# Mutating a minibinder against a plant ACT domain protein

The target was ACR, an ACT domain-containing protein from the malvid group of plants. The sequence used here may represent a single domain of it.

Target sequence: MYAYFCCRVVIDNNACEDATVIQVDSVNKHGILLEVVQVLTDMNLTITKAYISFDGGWFMVVYNVVDNDGNKIRDKEVMDYIQSES

The site combined an exposed β-strand edge, running roughly from target T46 to D55, with a neighbouring helix carrying target L33, L34, V37 and T41. The starting minibinder, 72 residues long, paired its first strand with that edge and laid its second helix alongside.

Starting binder: PSLEFEVDAKTGKVRLELEADSGRRVINTNIKGFSKAERRRLGERILRIAAELDPELEPGAELVLAILVNLN

Predicted structure:
Amino acid sequence: MYAYFCCRVVIDNNACEDATVIQVDSVNKHGILLEVVQVLTDMNLTITKAYISFDGGWFMVVYNVVDNDGNKIRDKEVMDYIQSES
Amino acid sequence: PSLEFEVDAKTGKVRLELEADSGRRVINTNIKGFSKAERRRLGERILRIAAELDPELEPGAELVLAILVNLN
């Protein structure tokens, strides 16, 4: 059975000069968006941009995220945690 | 429908664009010096605008509210 996938998270440090880009594609469950904000906030990360597109049963969101110094996320443990929580 | 939100931490400039079949709304404002309560009130206003334009956008507006409240 290959139908277990309901959420995809991609973290990309090469897509934007000034920020880490996080893309989430998911079934349209509204709590998922807020959970990402809570995770990022708990890790002292700031969302500077968000784009969200809805397609009935699915959404795609792209976040631009920086650390407290305004830099890309470089800590692999942080990136792994964000990806695992999705 | 879609929602795009951007904030510049240095200047406090905020741009929000909401797009749906019924229409499009663009909000440009500045939150420099806003208290957390003021950012929450802005987010709640955005939620009402989204609900009027297209209820499918409400989760995106709730996301914007959460982002605004959690800024420094």
């Amino acid at each position: 059975m290959y139908a277990y996938f309901c959420c995809r998270v991609v973290i990309d440090n090469n897509a934007c000069e000034d920020a880490t880009v996080i893309q989430v594609d998911s079934v349209n469950k509204h709590g998922i968006l807020l959970e990402v904000v809570q995770v990022l906030t708990d890790m002292n990360l700031t969302i500077t941009k968000a784009y969200i597109s809805f397609d009935g049963g699915w959404f795609m969101v792209v976040y631009n995220v920086v650390d407290n110094d305004g830099n890309k996320i470089r800590d692999k443990e942080v990136m792994d945690y964000i990806q695992s929580e999705s | 429908p879609s929602l795009e939100f951007e904030v510049d931490a240095k200047t406090g400039k905020v741009r929000l664009e909401l797009e749906a079949d019924s229409g499009r709304r663009v909000i440009n404002t500045n939150i420099k010096g806003f208290s957390k309560a003021e950012r929450r009130r802005l987010g709640e206003r955005i939620l009402r605008i989204a609900a009027e334009l297209d209820p499918e956008l409400e989760p995106g507006a709730e996301l914007v509210l959460a982002i605004l409240v959690n800024l420094n």

Nothing here was measured in a lab: the structures were predicted, and each effect was judged from the modelled interface. Every step mutated the best design so far, called the parent sequence. Target residues are labelled as such, and all others belong to the binder.

## Step 1: P59→G, I67→K and L71→V

In the second helix, P59 rested on target F54 and I67 on target I47, while loop residue L71 grazed target T46 and I47. The three mutations were predicted to diminish binding. None of the replacements packed firmly, and N70 lost target T41. A charged lysine probably suited this hydrophobic patch poorly, though its effect was not isolated.

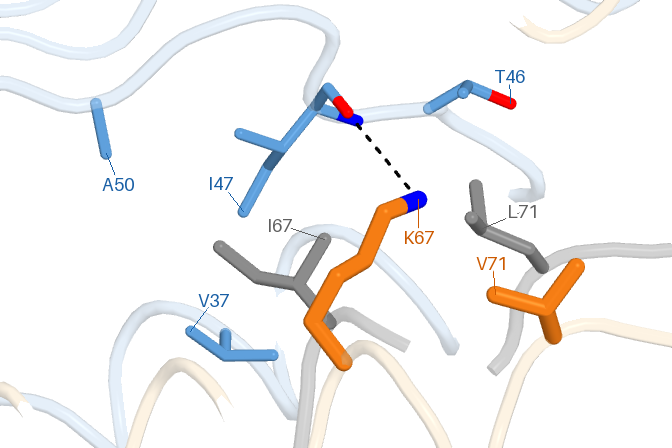
I67→K and L71→V beside target V37, T46, I47 and A50, with old side chains gray, new ones orange and target residues blue. Only one of the repeated predictions is pictured each time, with dashes for its possible hydrogen bonds; only those that persist from model to model count as bonds in the text.

## Step 2: E4→M, V7→H and L63→Y

On the strand, E4 formed a salt bridge with target K49, and V7 paired with target T48. Helix residue L63 touched target L33, V37, I52 and Y63. Predicted binding held steady, so the parent sequence stayed. The new tyrosine hydrogen-bonded to target Y63, and the strand slid two residues along, pairing H7 with target A50. This change of pairing, or register, brought no net gain here.

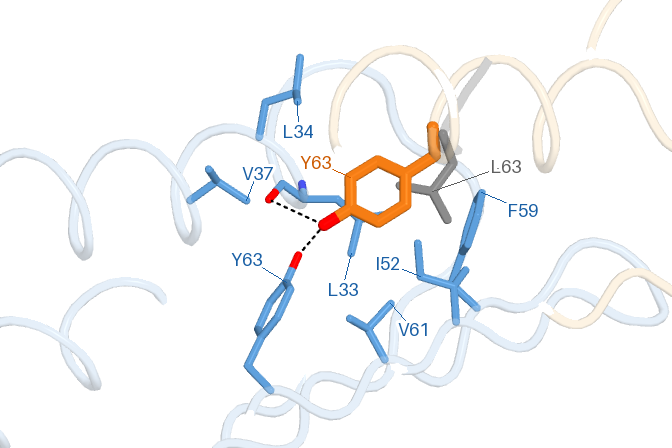
L63→Y among target L33, L34, I52, F59 and Y63, with the old binder laid onto the new pose.

## Step 3: E4→W and V7→Q

E4 lay against target K49 and Y51, and V7 against target T48. Replacing both made little difference to predicted binding. W4 kept only target Y51, while Q7 added a hydrogen bond to the backbone of target I47. The salt bridge appeared replaceable.

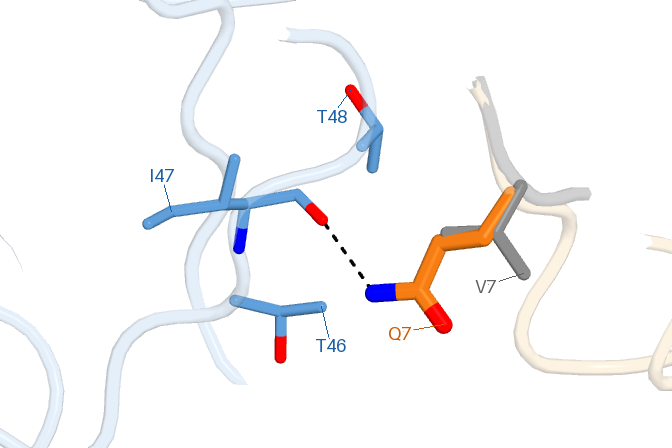
V7→Q next to target T46, I47 and T48.

## Step 4: P59→Q, E62→D and L71→I

P59 touched target F54, whereas E62 only brushed target L34, and L71 target T46 and I47. Binding was predicted to stay level. Q59 kept the ring contact and hydrogen-bonded to target N28, D62 remained peripheral, and I71 found no steady partner. An exposed hydrogen bond may have gained little over bonding to water.

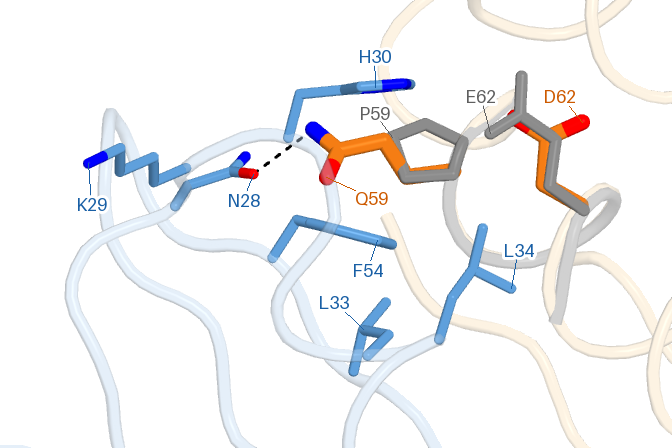
P59→Q and E62→D near target N28, H30, L34 and F54.

## Step 5: E56→L and P59→L

Both helix residues leaned on target F54, and E56 also hydrogen-bonded to the backbone of target G56. The pair came out neutral for predicted binding. Both leucines met target F54, but L57 lost it, suggesting that packing was merely redistributed.

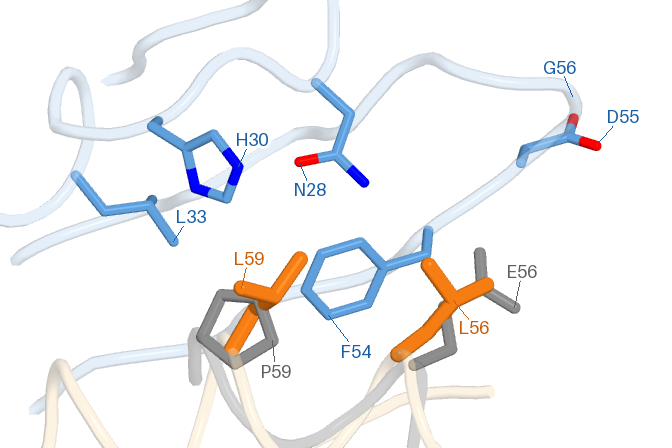
E56→L and P59→L around target F54, D55 and G56.

## Step 6: E4→A and I67→M

E4 contacted target K49 and Y51, and I67 sat on target I47. Together, these mutations were predicted to diminish binding. A4 scarcely reached the target, although M67 spread across target V37, I47 and A50. Lost cover over target Y51 or an awkward fit for the longer methionine could have been responsible.

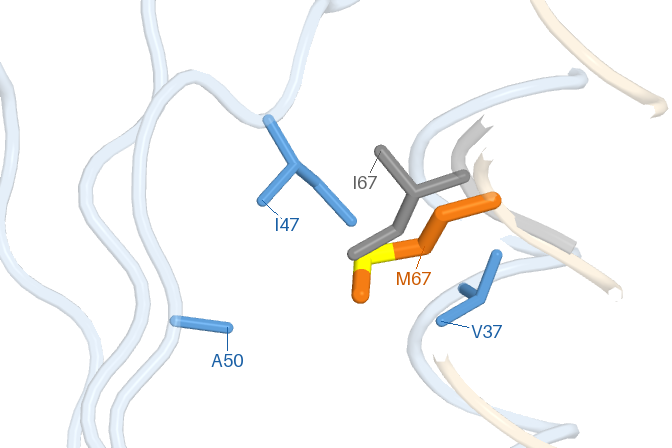
I67→M with target V37, I47 and A50.

## Step 7: E56→N and P59→L

E56 and P59, both against target F54, were mutated again. Predicted binding was essentially unchanged. N56 stayed on the ring, and L59 reached target H30 and L33 as well. The contacts did not explain why this extra packing brought no benefit.

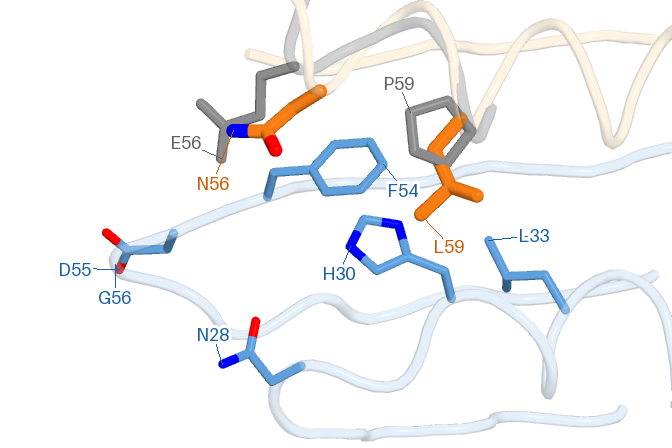
E56→N and P59→L near target H30, L33, F54 and G56.

## Step 8: L3→M and G60→P

The backbone of L3 paired with target I52, while helix residue G60 lightly touched target L33, I52 and F54. This combination was predicted to boost binding and became the parent sequence.

The strand shifted register, pairing M3 with target F54 and P1 with target G56. P60 settled against target F54 and F59, plausibly giving those aromatic rings a nonpolar surface that glycine lacked. A similar slide had been neutral in step 2, so the shift was probably only part of the explanation.

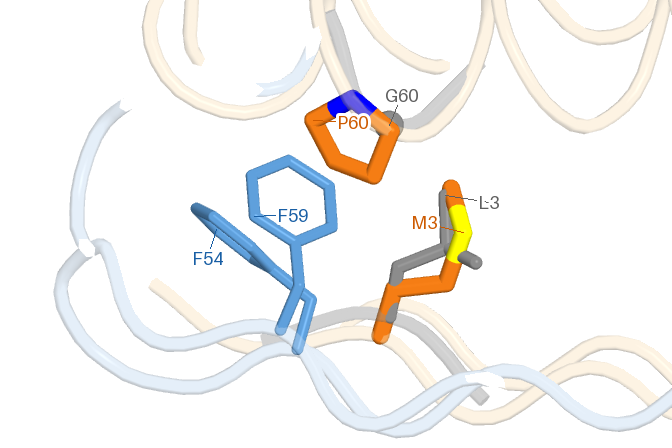
L3→M and G60→P beside target F54 and F59, with the old binder laid onto the new pose.

## Step 9: E62→M, L63→R and N70→H

In the new pose, E62 hydrogen-bonded to target H30, L63 nestled among target L33, L34, I52 and V61, and loop residue N70 bonded to target T41 and I47. The mutations left predicted binding about where it was. M62 lost contact, R63 kept only target L34, and H70 retained a bond to target T41. New packing by E56 and P59 may have offset the losses.

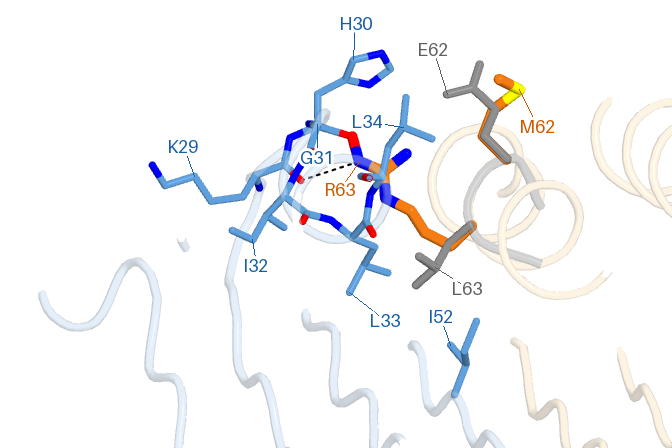
E62→M and L63→R near target H30, L33, L34 and I52.

## Step 10: A9→P and L63→Y

A9, just past the strand, paired with the backbone of target T48, and L63 lay between the target's helix and sheet. The prediction was for diminished binding. The tyrosine packed broadly, but P9 lost the backbone bond, as did P1 with target G56. Proline has no amide hydrogen to donate, which may have mattered, as may the tyrosine's bulk.

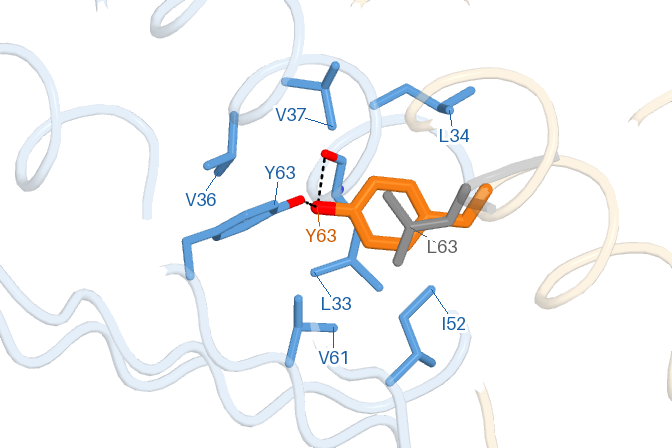
L63→Y among target L33, L34, V37, I52, V61 and Y63.

## Step 11: E6→K, V7→F and N70→F

E6 skimmed target K49 to Y51, V7 paired with target A50, and N70 bonded to target T41 and I47. No appreciable change in binding was predicted. K6 lay on target Y51 and F7 preserved the pairing. F70 gave up the hydrogen bonds but covered target V37 and T41, perhaps an even trade.

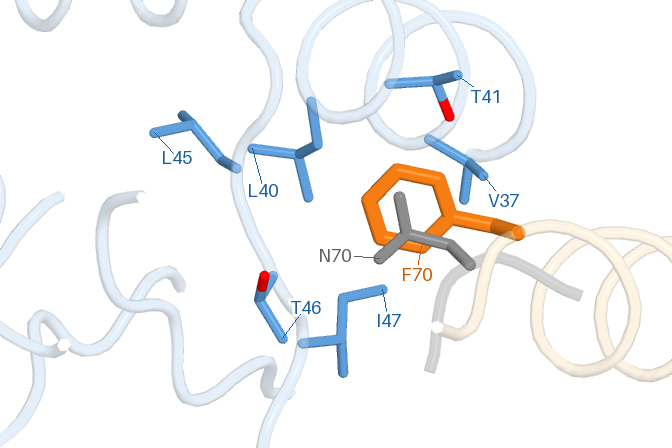
N70→F beside target V37, L40, T41 and I47.

## Step 12: E4→V and A66→I

E4 touched and hydrogen-bonded to target Y51, and helix residue A66 met target V37. Predicted binding again stayed flat. V4 kept the packing without the bond, while I66 extended to target L34. Either both changes mattered little or they cancelled out.

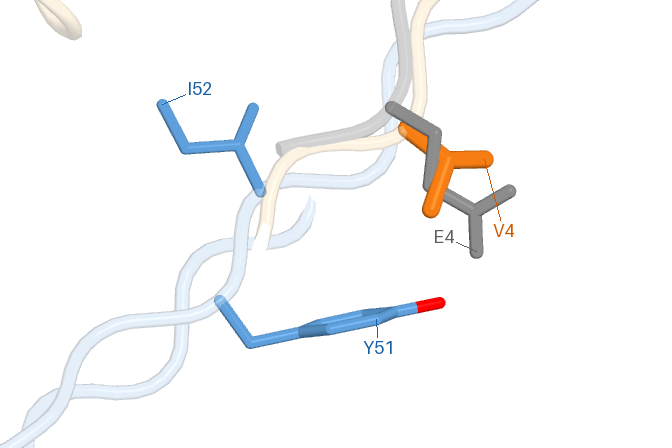
E4→V next to target Y51 and I52.

## Step 13: E6→Q and E62→L

E6 made only glancing contact around target Y51, while E62 bonded to target H30. Removing both charges had no clear effect on predicted binding. Q6 settled on target Y51 and L62 just reached target L34, so the bond to the histidine seemed dispensable.

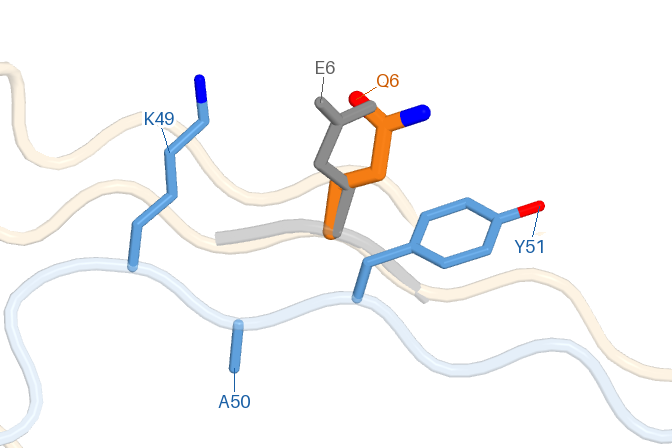
E6→Q alongside target K49, A50 and Y51.

## Step 14: S2→Y, F5→L and I67→K

S2 touched target D55, F5 paired with target I52, and I67 filled a pocket formed by target I47, A50, I52 and Y63. These mutations were predicted to diminish binding sharply. Y2 and L5 kept the same partners, but K67 lost target I52, and N70 lost its bond to target T41. As in step 1, lysine in nonpolar surroundings was the likeliest cause, since burying a charge is costly.

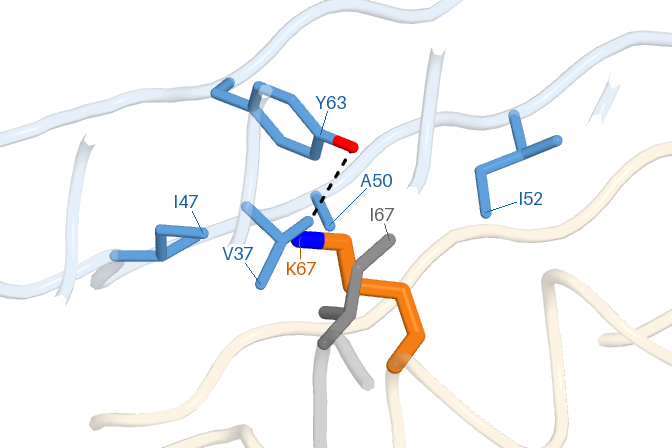
I67→K among target V37, I47, A50, I52 and Y63.

## Step 15: E4→D and V7→T

E4 bonded to target Y51, and V7 both paired with and packed against target A50. Although chemically modest, the mutations were predicted to diminish binding greatly. D4 lost the hydrogen bond, and the strand slipped back to its starting register, with T7 opposite target T48. A small polar residue at position 7 may have favored that arrangement.

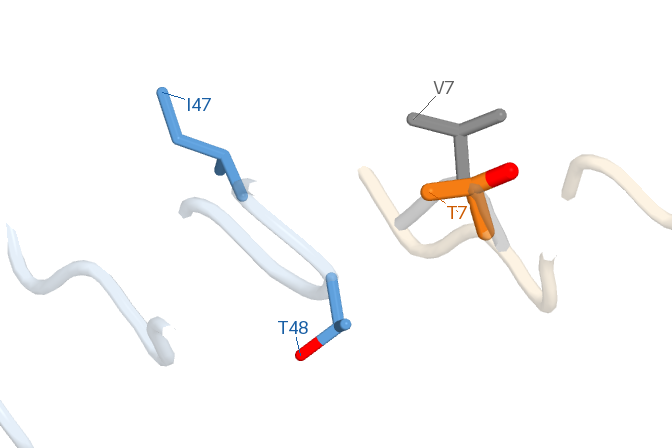
V7→T near target I47 and T48, with the old binder laid onto the new pose.

## Step 16: E4→W, L63→Y and N70→H

E4 engaged target Y51, L63 touched target L33, L34, I52 and V61, and N70 bonded to target T41 and I47. Modelled binding diminished. W4 spread along the target strand, but the new tyrosine lost target I52 and V61, and both H70 and N72 lacked the former bonds to target I47. As in step 10, tyrosine may have been too bulky for this pose.

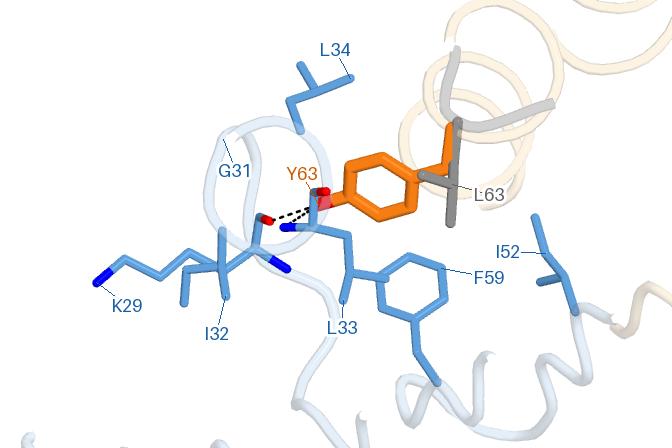
L63→Y near target K29, L33, L34, I52 and F59.

## Step 17: V7→F, P59→G and L71→R

V7 paired with target A50, P59 rested on target H30, and L71 on target I47. The trio was predicted to boost binding, and all three mutations were carried forward.

F7 held the register, while G59 hardly touched the target. R71 stretched along target N44, L45 and T46, hydrogen-bonding to target N68 and the backbone of target N44. Arginine's long reach and polar tip may have outweighed the contacts that N72 lost, though it was never tested alone.

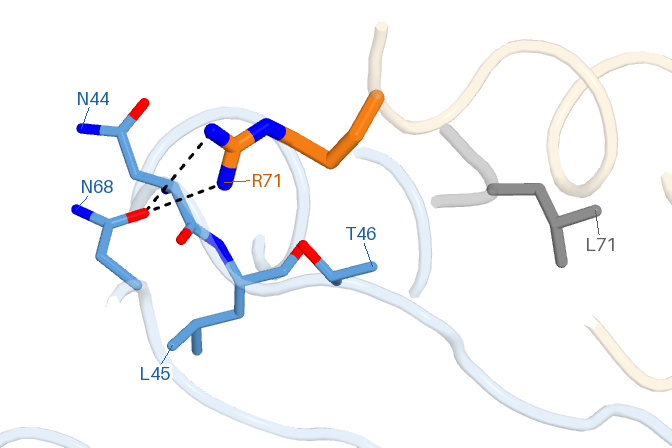
L71→R beside target N44, L45, T46 and N68, with the old binder laid onto the new pose.

## Step 18: F7→N and E56→F

F7 paired with target A50, and E56 now only brushed target F54 and G57. Predicted binding diminished steeply. F56 did reach target F54, but the strand returned to its starting register, with N7 opposite target T48. The resemblance to step 15 pointed to the small polar side chain at position 7.

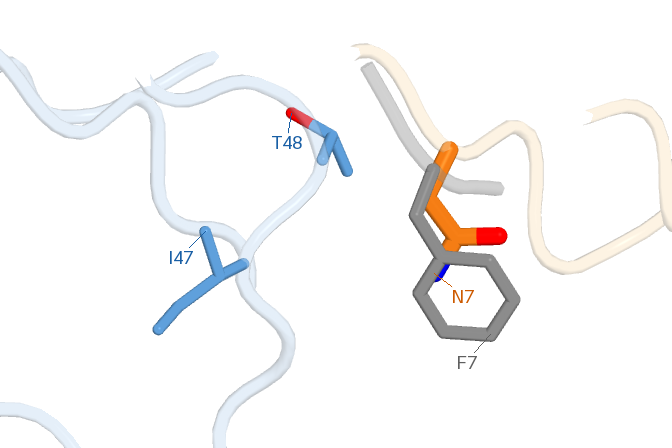
F7→N near target I47 and T48, with the old binder laid onto the new pose.

## Step 19: E4→R and I67→T

E4 bonded to target Y51, and I67 contacted target I47, A50, I52 and Y63. The two mutations were predicted to boost binding and were kept.

R4 made only faint contact. T67 stayed against target I47 and Y63 and hydrogen-bonded to the latter, while L63 traded target L34 for target F59. Compact, uncharged threonine may have satisfied the tyrosine hydroxyl in an otherwise greasy pocket, although the charge reversal at position 4 could also have contributed.

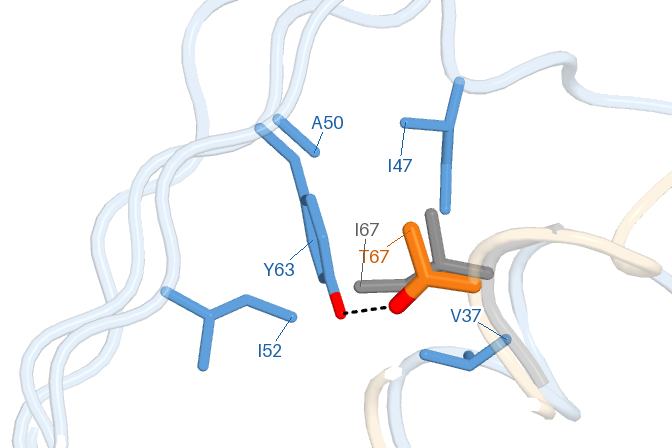
I67→T among target V37, I47, A50, I52 and Y63.

## What this target wants from a binder

The best design came from step 19 and carried L3→M, E4→R, V7→F, P59→G, G60→P, I67→T and L71→R. Together, these were predicted to boost binding greatly over the start, and the interface was modelled with confidence.

Final binder: PSMRFEFDAKTGKVRLELEADSGRRVINTNIKGFSKAERRRLGERILRIAAELDPELEGPAELVLATLVNRN

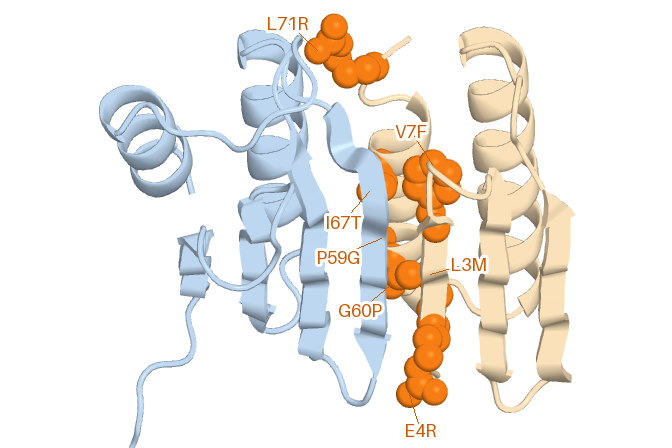
The final complex, with the target pale blue, the binder pale orange and side chains that differ from the start as orange spheres.

The predictions favored a binder that extended the target's sheet, with the backbones of M3, F5, F7 and A9 paired to target F54, I52, A50 and T48, respectively. Valine or phenylalanine at position 7 preserved this register. Threonine and asparagine each accompanied a slip and a large predicted loss, so both looked worth avoiding, as did proline at position 9.

Along the helix, the favored designs placed proline at position 60 against target F54 and F59, and leucine at 63 against target L33 and I52. Arginine was tolerated at 63, whereas tyrosine was tolerated only in a variant of the starting design. Position 67 did best with a compact, uncharged side chain, either isoleucine or a threonine able to bond to target Y63. Every variant with lysine or methionine there fared worse.

At the tail, the best design used N70 to hydrogen-bond with target T41 and nearby backbone, and laid R71 against target T46. Positions 4, 6, 59, 62 and 70 accepted varied chemistry. Because mutations always came in groups, these preferences remain inferences, but the predictions favored preserving the strand pairing and fitting the helix snugly over simply adding larger side chains.